# Antibody Fv changes against a Gordonia DUF1330 protein

The target was a DUF1330 domain-containing protein from Gordonia sp.

Target sequence: MELCCLIWATQGNAEGATEYEDEVLALLPDYGGEVVARAIGPGLDDMPHETQFLRLPDQQSLDAYLGDPRRLELNDQREELIERTIVYPVRVTGHR

Starting Fv, with the heavy chain (HC) and light chain (LC) each numbered sequentially: VH: EVQLVESGGGLVQPGGSLRLSCAASGFIFDDSAAHWVRQAPGKGLEWVAATDLEDGSTTYADSVKGRFTISADTSKNTAYLQMNSLRAEDTAVYYCARSWLAALPYFPYWGQGTLVTVSS VL: DIQMTQSPSSLSASVGDRVTITCRASQSISNSLAWYQQKPGKAPKLLIYSAILENSGVPSRFSGSRSGTDFTLTISSLQPEDFATYYCQQSYSPITFGQGTKVEIK

Structure prediction before any mutation:
């Protein structure tokens, strides 16, 4: 399954939010997941700082990733750095 | 925009049959799943049945196994619930619900429900 | 089947209150849980899925969390439109719902 993740950093924390996302995205391969694409922008005018397209095998892999103890250890940092996250299913298409 | 419209509810005597329909529009995923969820008057939600719209597999709550049959006609974007051997305890509003994907069995989409009353 | 036990079954609250609703699973279900809001005569509305993920268009005052087999829906500052019945739903095995929590105006 393929997911779109939209991420807004808290005021003044775009770099820290990117570093947090670097750490948690590095865990995806342990669950058979991958980053299909990741766009990092300046977060202008209510636009997200990051847009990510992820691929995971199934619900169980997604749920295990979200509940990984290494992610849970970062909860205080996440609360400081991430203002909002929106995740929803998509179909990633491309033409090469 | 996704829309779900149920039909086929009504009053029926115990032992009777009804067929519910759920017409769907606005979906972009072929691998969604259709579900029926019911709610007896003044009671909570009870899941009834599901069909995977890609592979056609079905699952049922124990309370309806052998009496109810879920099916779908993907060419018409319509799911069905055939209800046989109806009992008073089957009286409920029946909701059609759809997941984004069969692999994510959460219900972002619901119809407004159709009432089934089973009484003598 | 996995039983989902909600608490409280009902509560009264004022606008602006912080409201917490708990759902306990009878066994481990990972993060396979959703929260729904239902108003009288209306279909349920998906608020939270995978225990912590907010559905599109859901106000940020709604949040989900997990501790073991205990799941929590929090409304940080209750609004007039939030008076409703709330249901949890597990999706780890055959789907089951909690019995509901009614949030009423004090």
């Amino acid at each position: 399954m393929e997911l779109c993740c939209l991420i807004w950093a808290t005021q003044g924390n775009a770099e820290g939010a990117t570093e947090y996302e670097d750490e948690v995205l590095a865990l995806l391969p342990d669950y058979g997941g991958e980053v299909v694409a990741r766009a990092i922008g300046p977060g202008l005018d209510d636009m997200p700082h990051e847009t990510q397209f992820l691929r995971l095998p199934d619900q169980q892999s997604l749920d295990a990733y979200l509940g990984d103890p290494r992610r849970l250890e970062l909860n205080d940092q996440r609360e400081e750095l991430i203002e909002r996250t929106i995740v929803y299913p998509v179909r990633v298409t491309g033409h090469r | 925009e996704v829309q779900l419209v149920e039909s086929g509810g009504g009053l029926v005597q115990p032992g009777g049959s009804l067929r519910l329909s759920c017409a769907a529009s606005g979906f972009i995923f072929d691998d969604s799943a259709a579900h029926w969820v019911r709610q007896a008057p003044g009671k909570g939600l009870e899941w009834v049945a599901a069909t995977d719209l890609e592979d056609g597999s079905t699952t049922y709550a124990d309370s309806v196994k052998g009496r109810f049959t879920i099916s779908a006609d993907t060419s018409k974007n319509t799911a069905y619930l055939q209800m046989n051997s109806l009992r008073a305890e089957d009286t409920a509003v029946y909701y059609c619900a759809r997941s984004w994907l069969a692999a994510l069995p959460y219900f972002p989409y619901w119809g407004q429900g159709t009432l089934v009353t089973v009484s003598s | 089947d996995i039983q989902m036990t909600q608490s409280p079954s009902s509560l009264s609250a004022s606008v602006g209150d912080r409201v917490t609703i708990t759902c306990r699973a009878s066994q481990s279900i990972s993060n396979s849980l959703a929260w729904y809001q239902q108003k009288p005569g209306k279909a349920p509305k998906l608020l939270i899925y995978s225990a912590i993920l907010e559905n599109s268009g859901v106000p940020s005052r709604f949040s989900g969390s997990r501790s073991g087999t205990d799941f929590t829906l929090t409304i940080s500052s209750l609004q007039p439109e939030d008076f409703a019945t709330y249901y949890c739903q597990q999706s780890y095995s055959p789907i089951t719902f909690g019995q509901g929590t009614k949030v009423e105006i004090k």

Every structure here was computed, and every statement about binding was inferred from those models rather than measured.

## Step 1: HC F29Q

HC F29, in CDR-H1, rested against the target's loop residues V90 and R91. Replacing it with glutamine was predicted to diminish binding sharply, and the starting design remained the incumbent. The variant could not be placed reliably on the target, so its contacts are unknown. A flexible amide is probably a poor substitute for a ring lying against valine and the aliphatic stem of arginine.

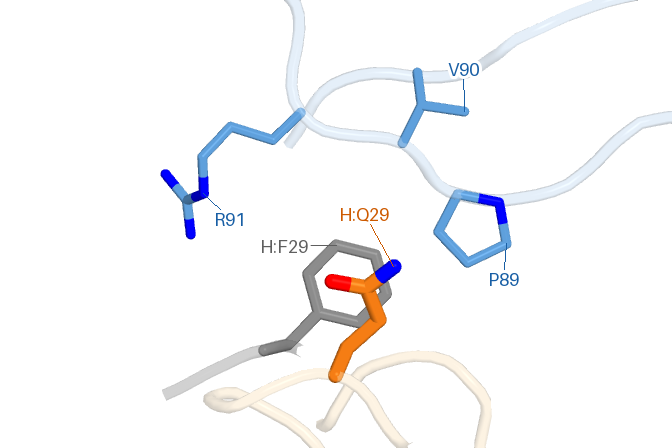
HC F29Q beside the target's P89, V90 and R91, with the old side chain gray, the new one orange and target residues blue. Each close-up shows one of several predicted models, with close polar atoms joined by dashes; some don't hold up in repeat predictions, and the text doesn't count them.

## Step 2: LC Y49W

The framework residue LC Y49 made a hydrogen bond to the backbone of V87, on a target strand. With tryptophan here, computed binding went up greatly, and the variant became the incumbent. LC W49 preserved that bond while also packing against the target's V87 and helical L62. The indole seems to combine a hydrogen-bond donor with enough nonpolar surface to span strand and helix.

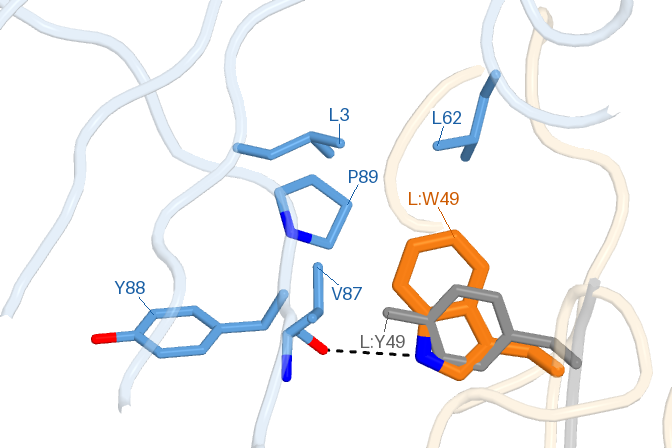
LC Y49W with the target's L3, L62, V87, Y88 and P89.

## Step 3: HC D31G and LC I52D

In the incumbent, HC D31 formed a salt bridge with the target's R91, and LC I52 in CDR-L2 leaned on the target's L66. The calculation strongly disfavored the pair, which was dropped. No trustworthy binding mode emerged. Glycine cannot make the salt bridge, and aspartate is an unsuitable partner for leucine, so either change could have been responsible.

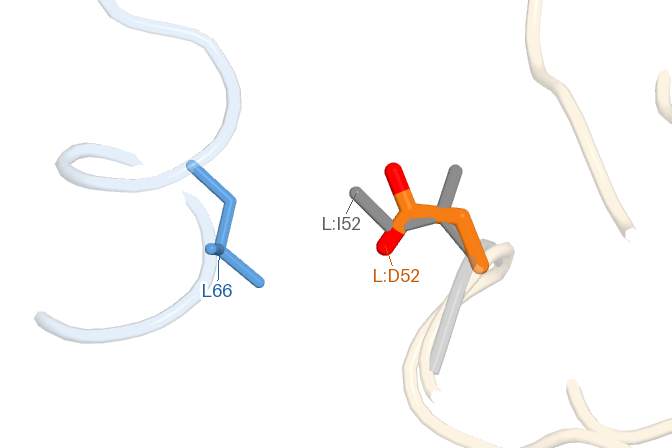
LC I52D next to the target's L66.

## Step 4: LC N55L

LC N55, in CDR-L2, only grazed the target's I86. Leucine was predicted to boost binding and was carried forward. Position 55 now made a backbone hydrogen bond with the target's R84. Nearby, LC E54 paired backbone to backbone with the target's V87, LC S56 met I86, and LC W49 reached P89. I read this as the whole loop seating better along the strand, since leucine's side chain gained no clear contact itself.

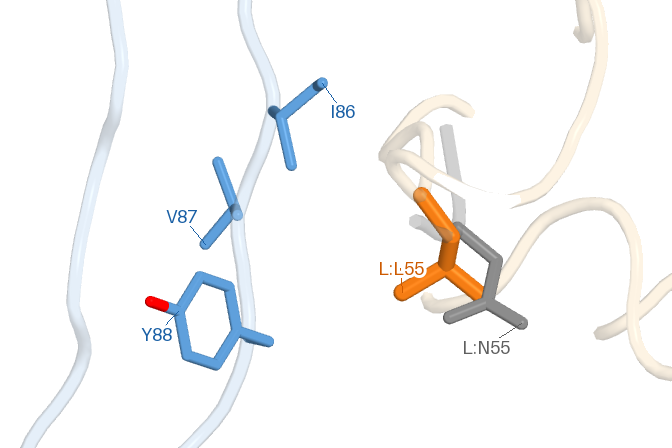
LC N55L alongside the target's I86, V87 and Y88.

## Step 5: LC W49H

LC W49 by now covered the target's L62, V87 and P89 and bonded to the V87 backbone. Computed binding went down with histidine, so tryptophan stayed. The hydrogen bond survived, but the packing at this position did not. HC L101 and HC L104 picked up the target's P89, while LC S60 lost R84. Tyrosine, histidine and tryptophan all made the bond, which suggests that tryptophan's advantage lay in its broad nonpolar face.

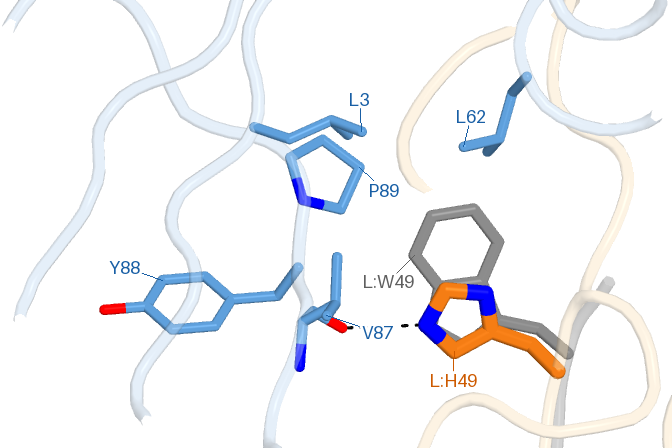
LC W49H among the target's L3, L62, V87, Y88 and P89.

## Step 6: LC I52Y

Tyrosine replaced LC I52, whose partner was L66 on the target's helix. The change was predicted to be very damaging and was discarded. LC Y52 found no stable contact, and hydrogen bonds from LC S32 to the target's D63 and LC S91 to Q59 were lost, although HC L104 and HC Y106 gained some packing. The long ring probably fitted poorly where the compact isoleucine had sat, unsettling the neighboring helix contacts.

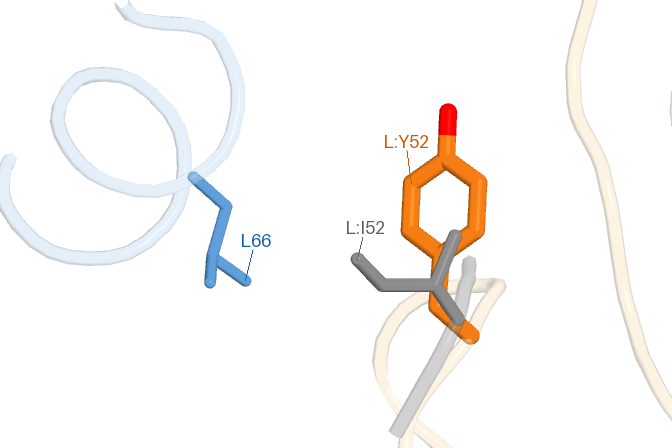
LC I52Y near the target's L66.

## Step 7: HC F29Y and LC S32R

HC F29 lay across the target's P89, V90 and R91, while LC S32, in CDR-L1, hydrogen-bonded to the target's Q59 and D63. Computed binding fell steeply, and the incumbent stood. HC Y29 kept V90 and R91 but lost P89, which HC L104 picked up. LC R32 packed against Q59 and formed a salt bridge with D63, while LC S91 lost its bond to Q59. These mixed exchanges did not explain so large a drop or identify which change caused it.

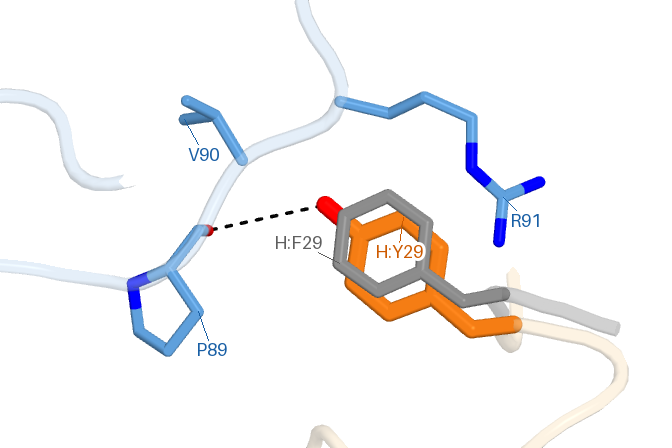
HC F29Y with the target's P89, V90 and R91.

## Step 8: LC S30F and LC I52T

LC S30 sat against the target's D63, and LC I52 against L66. Together the changes were heavily disfavored by the calculation, and neither was kept. Both new residues only skimmed those partners, and the backbone hydrogen bond between LC S32 and D63 disappeared. Phenylalanine offers a carboxylate little, and threonine offers leucine less nonpolar surface than isoleucine does, so both may have contributed.

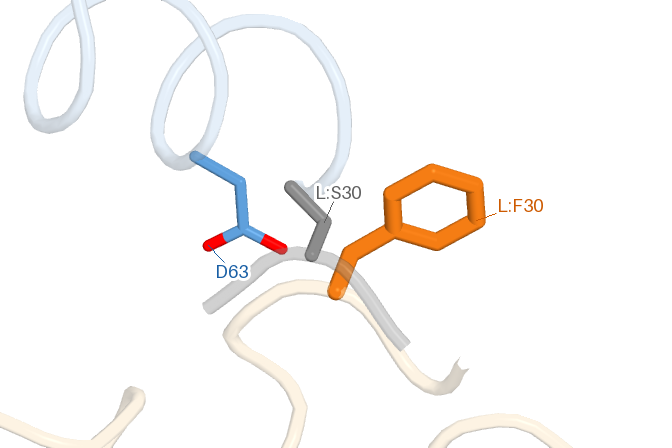
LC S30F beside the target's D63.

## Step 9: HC L101F and LC L55T

HC L101, in CDR-H3, scarcely reached the target's M1, and LC L55 made its backbone bond with R84. The combination was predicted to diminish binding and was set aside. HC F101 packed on the target's P89, but HC F29 lost that same contact. LC T55 brushed the strand without the R84 bond. The new ring may simply have displaced another while the hold on the strand loosened.

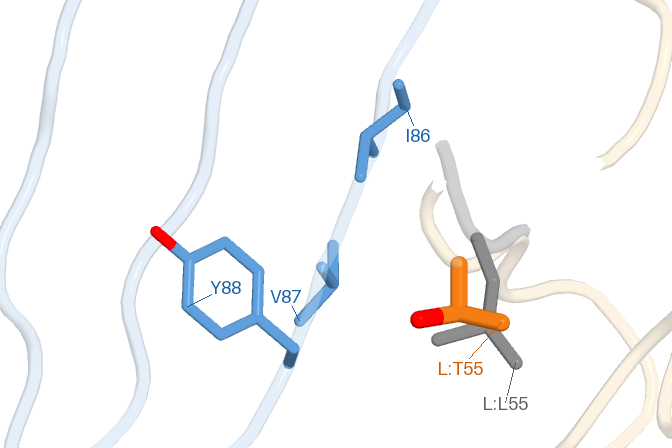
LC L55T alongside the target's I86, V87 and Y88.

## Step 10: LC S32K

Lysine was tried alone in place of LC S32, the hydrogen-bond partner of the target's Q59 and D63. Computed binding went down, leaving the incumbent in place. LC K32 formed a salt bridge with D63, but serine's bonds were gone, as was the one from LC S91 to Q59. Unlike arginine, lysine did not pack against Q59, and the charge pair alone apparently failed to cover the losses.

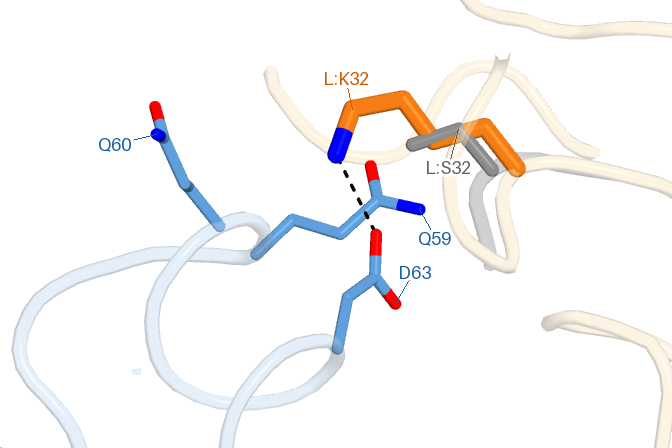
LC S32K with the target's Q59, Q60 and D63.

## Step 11: LC S56D and LC S91Y

LC S56 touched the target's I86, and LC S91, in CDR-L3, hydrogen-bonded to Q59. This pair was predicted to be severely damaging and was rejected. The modelled complex was too uncertain to interpret. A charge beside isoleucine and a bulky ring in serine's place are both plausible causes.

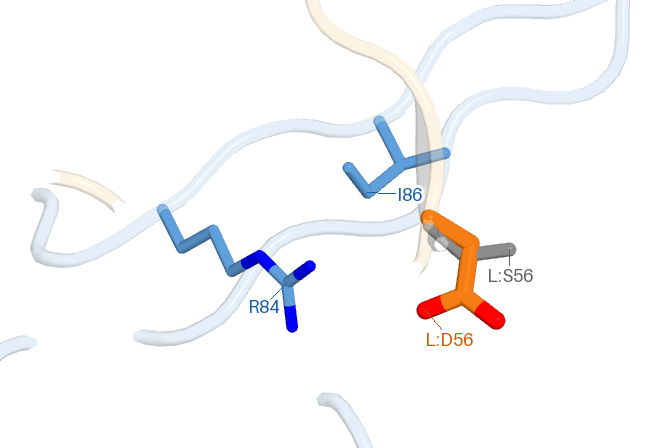
LC S56D near the target's R84 and I86.

## Step 12: LC S56V

Valine replaced LC S56 at its contact with the target's I86. The change was predicted to be tolerated, with no clear gain, so serine was retained. LC V56 also packed on I86, while LC S32 lost its hydrogen bond to Q59. Extra nonpolar character evidently brought little net benefit here.

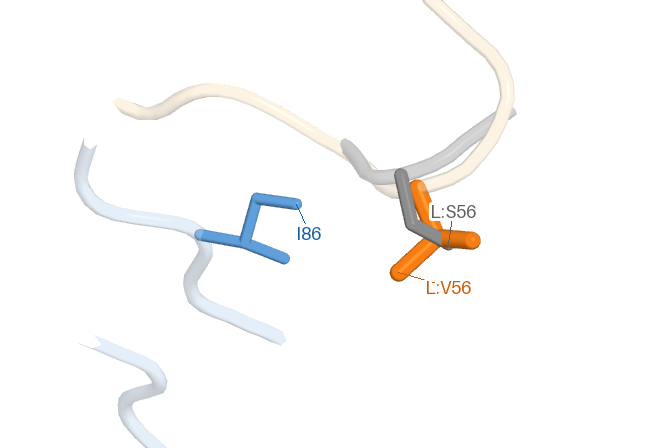
LC S56V against the target's I86.

## Step 13: LC S30T and LC L55D

LC S30 contacted the target's D63, and LC L55 held the backbone bond with R84. Computed binding dropped a long way, and the incumbent was unchanged. Both replacements made only glancing contact, with no salt bridge between LC D55 and R84. LC W49 and LC E54 lost their bonds to the target's V87, and W49 also left P89, though LC S91 gained a backbone bond with Q59. The losses clustered along the strand, which points toward aspartate without isolating it.

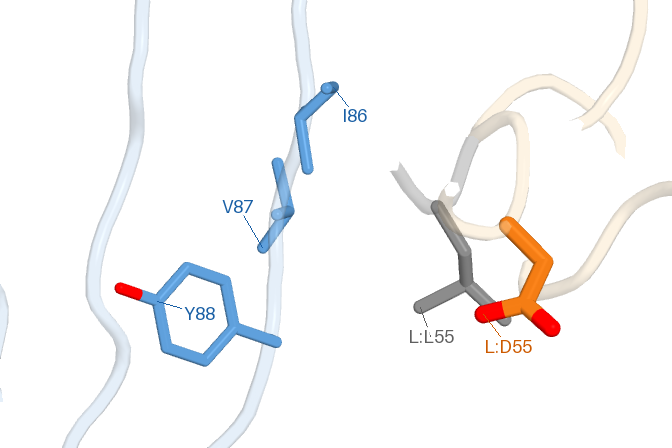
LC L55D alongside the target's I86, V87 and Y88.

## Step 14: LC S30D and LC N31F

Both LC S30 and LC N31 lay against the target's D63. The calculation was essentially indifferent to the pair, and it was not adopted. LC F31 extended along the helix over D63, L66 and G67 and made a backbone bond with D63, while LC S32 lost its own. LC D30, however, brought a negative charge close to D63. Better packing and repulsion may have cancelled.

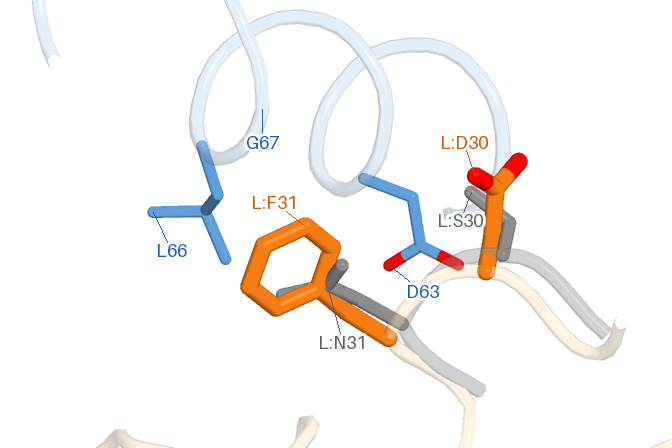
LC S30D/N31F with the target's D63, L66 and G67.

## Step 15: LC N31F/S32R

This step replaced LC N31, which touched the target's D63, and LC S32, which bonded to Q59 and D63. The combination was predicted to be advantageous and became the incumbent. LC F31 covered D63, L66 and G67, where glycine's lack of a side chain presumably leaves room for a ring. LC R32 packed on Q59 and formed a salt bridge with D63. HC L104 gained the target's P89, and LC S91 lost its Q59 bond.

Neither change was tested alone, so the credit belongs to the pair. In hindsight, the drop in step 7 may have come from HC F29Y, or arginine may need phenylalanine beside it.

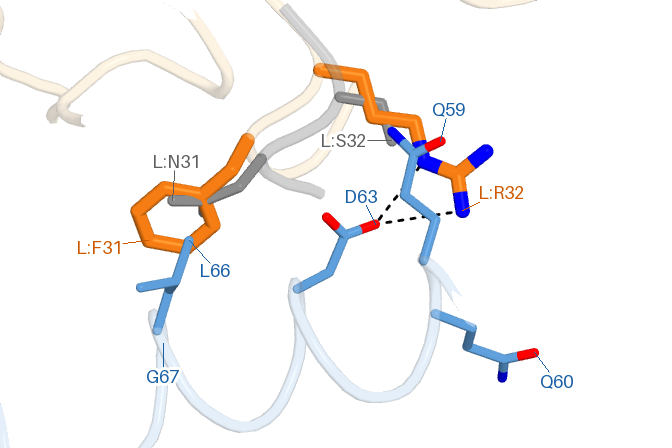
LC N31F/S32R with the target's Q59, Q60, D63, L66 and G67.

## Step 16: LC F31Y

A hydroxyl was added to LC F31, the ring covering the target's D63, L66 and G67. Computed binding hardly moved, and phenylalanine stayed. LC Y31 kept L66 and G67 and traded the D63 packing for a hydrogen bond to the L66 backbone, apparently an even exchange.

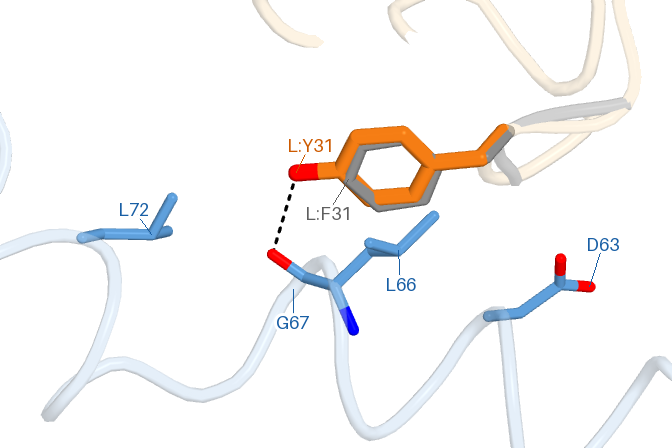
LC F31Y with the target's D63, L66, G67 and L72.

## Step 17: LC L55F

Phenylalanine replaced LC L55, whose backbone bonded with the target's R84. The calculation disfavored it, and leucine remained. LC F55 packed against the target's Y88, but the R84 bond vanished, along with LC E54's salt bridge to R84 and LC S56's contact with I86. Accommodating the ring probably shifted the loop, so hydrophobicity alone seems insufficient here.

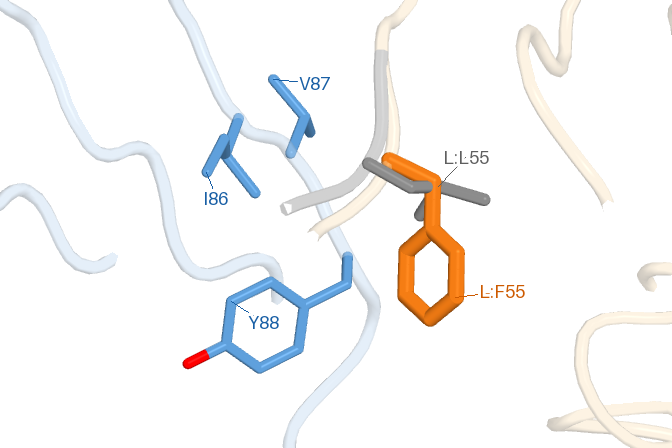
LC L55F alongside the target's I86, V87 and Y88.

## The final design and what the target wants

The best design came from step 15 and carried LC N31F/S32R/Y49W/N55L with an unchanged HC. Its interface was modelled with confidence, and its predicted binding was far better than at the start.

Final sequence: VH: EVQLVESGGGLVQPGGSLRLSCAASGFIFDDSAAHWVRQAPGKGLEWVAATDLEDGSTTYADSVKGRFTISADTSKNTAYLQMNSLRAEDTAVYYCARSWLAALPYFPYWGQGTLVTVSS VL: DIQMTQSPSSLSASVGDRVTITCRASQSISFRLAWYQQKPGKAPKLLIWSAILELSGVPSRFSGSRSGTDFTLTISSLQPEDFATYYCQQSYSPITFGQGTKVEIK

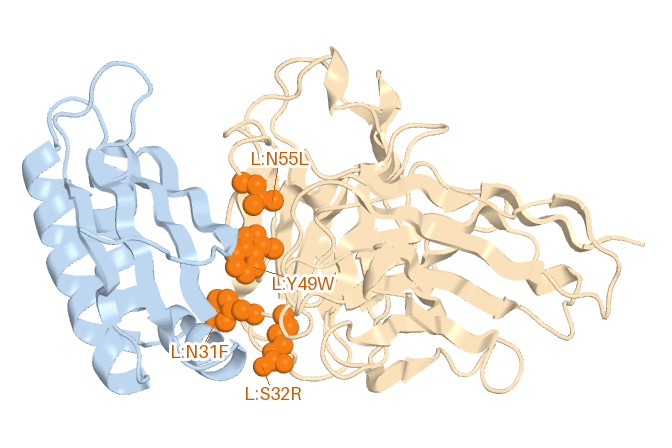
The final complex, with the target pale blue, the binder pale orange and side chains that differ from the start as orange spheres.

Along the target's R84–P89 strand, the predictions favored tryptophan at LC 49, bonding to the V87 backbone while covering L62, V87, Y88 and P89. They also favored leucine at LC 55, which seemed to position LC E54 against R84 and V87. LC 56 accepted serine or valine.

On the target's helix, they favored an aromatic ring at LC 31 over L66 and G67, paired with arginine at LC 32 for Q59 and D63, and isoleucine at LC 52 against L66. On the HC side, they favored keeping F29 on the target's P89–R91, and the best model also retained D31 paired with R91, W100 and L104 on P89, and Y106 bonded to Q59.

The predictions argued against glutamine at HC 29, histidine at LC 49, lysine at LC 32, and large rings at LC 52 or 55. Aspartate at LC 52, 55 or 56 also looked risky, though it was only tried alongside other changes. A new contact was often not enough to raise computed binding when existing ones were lost around it.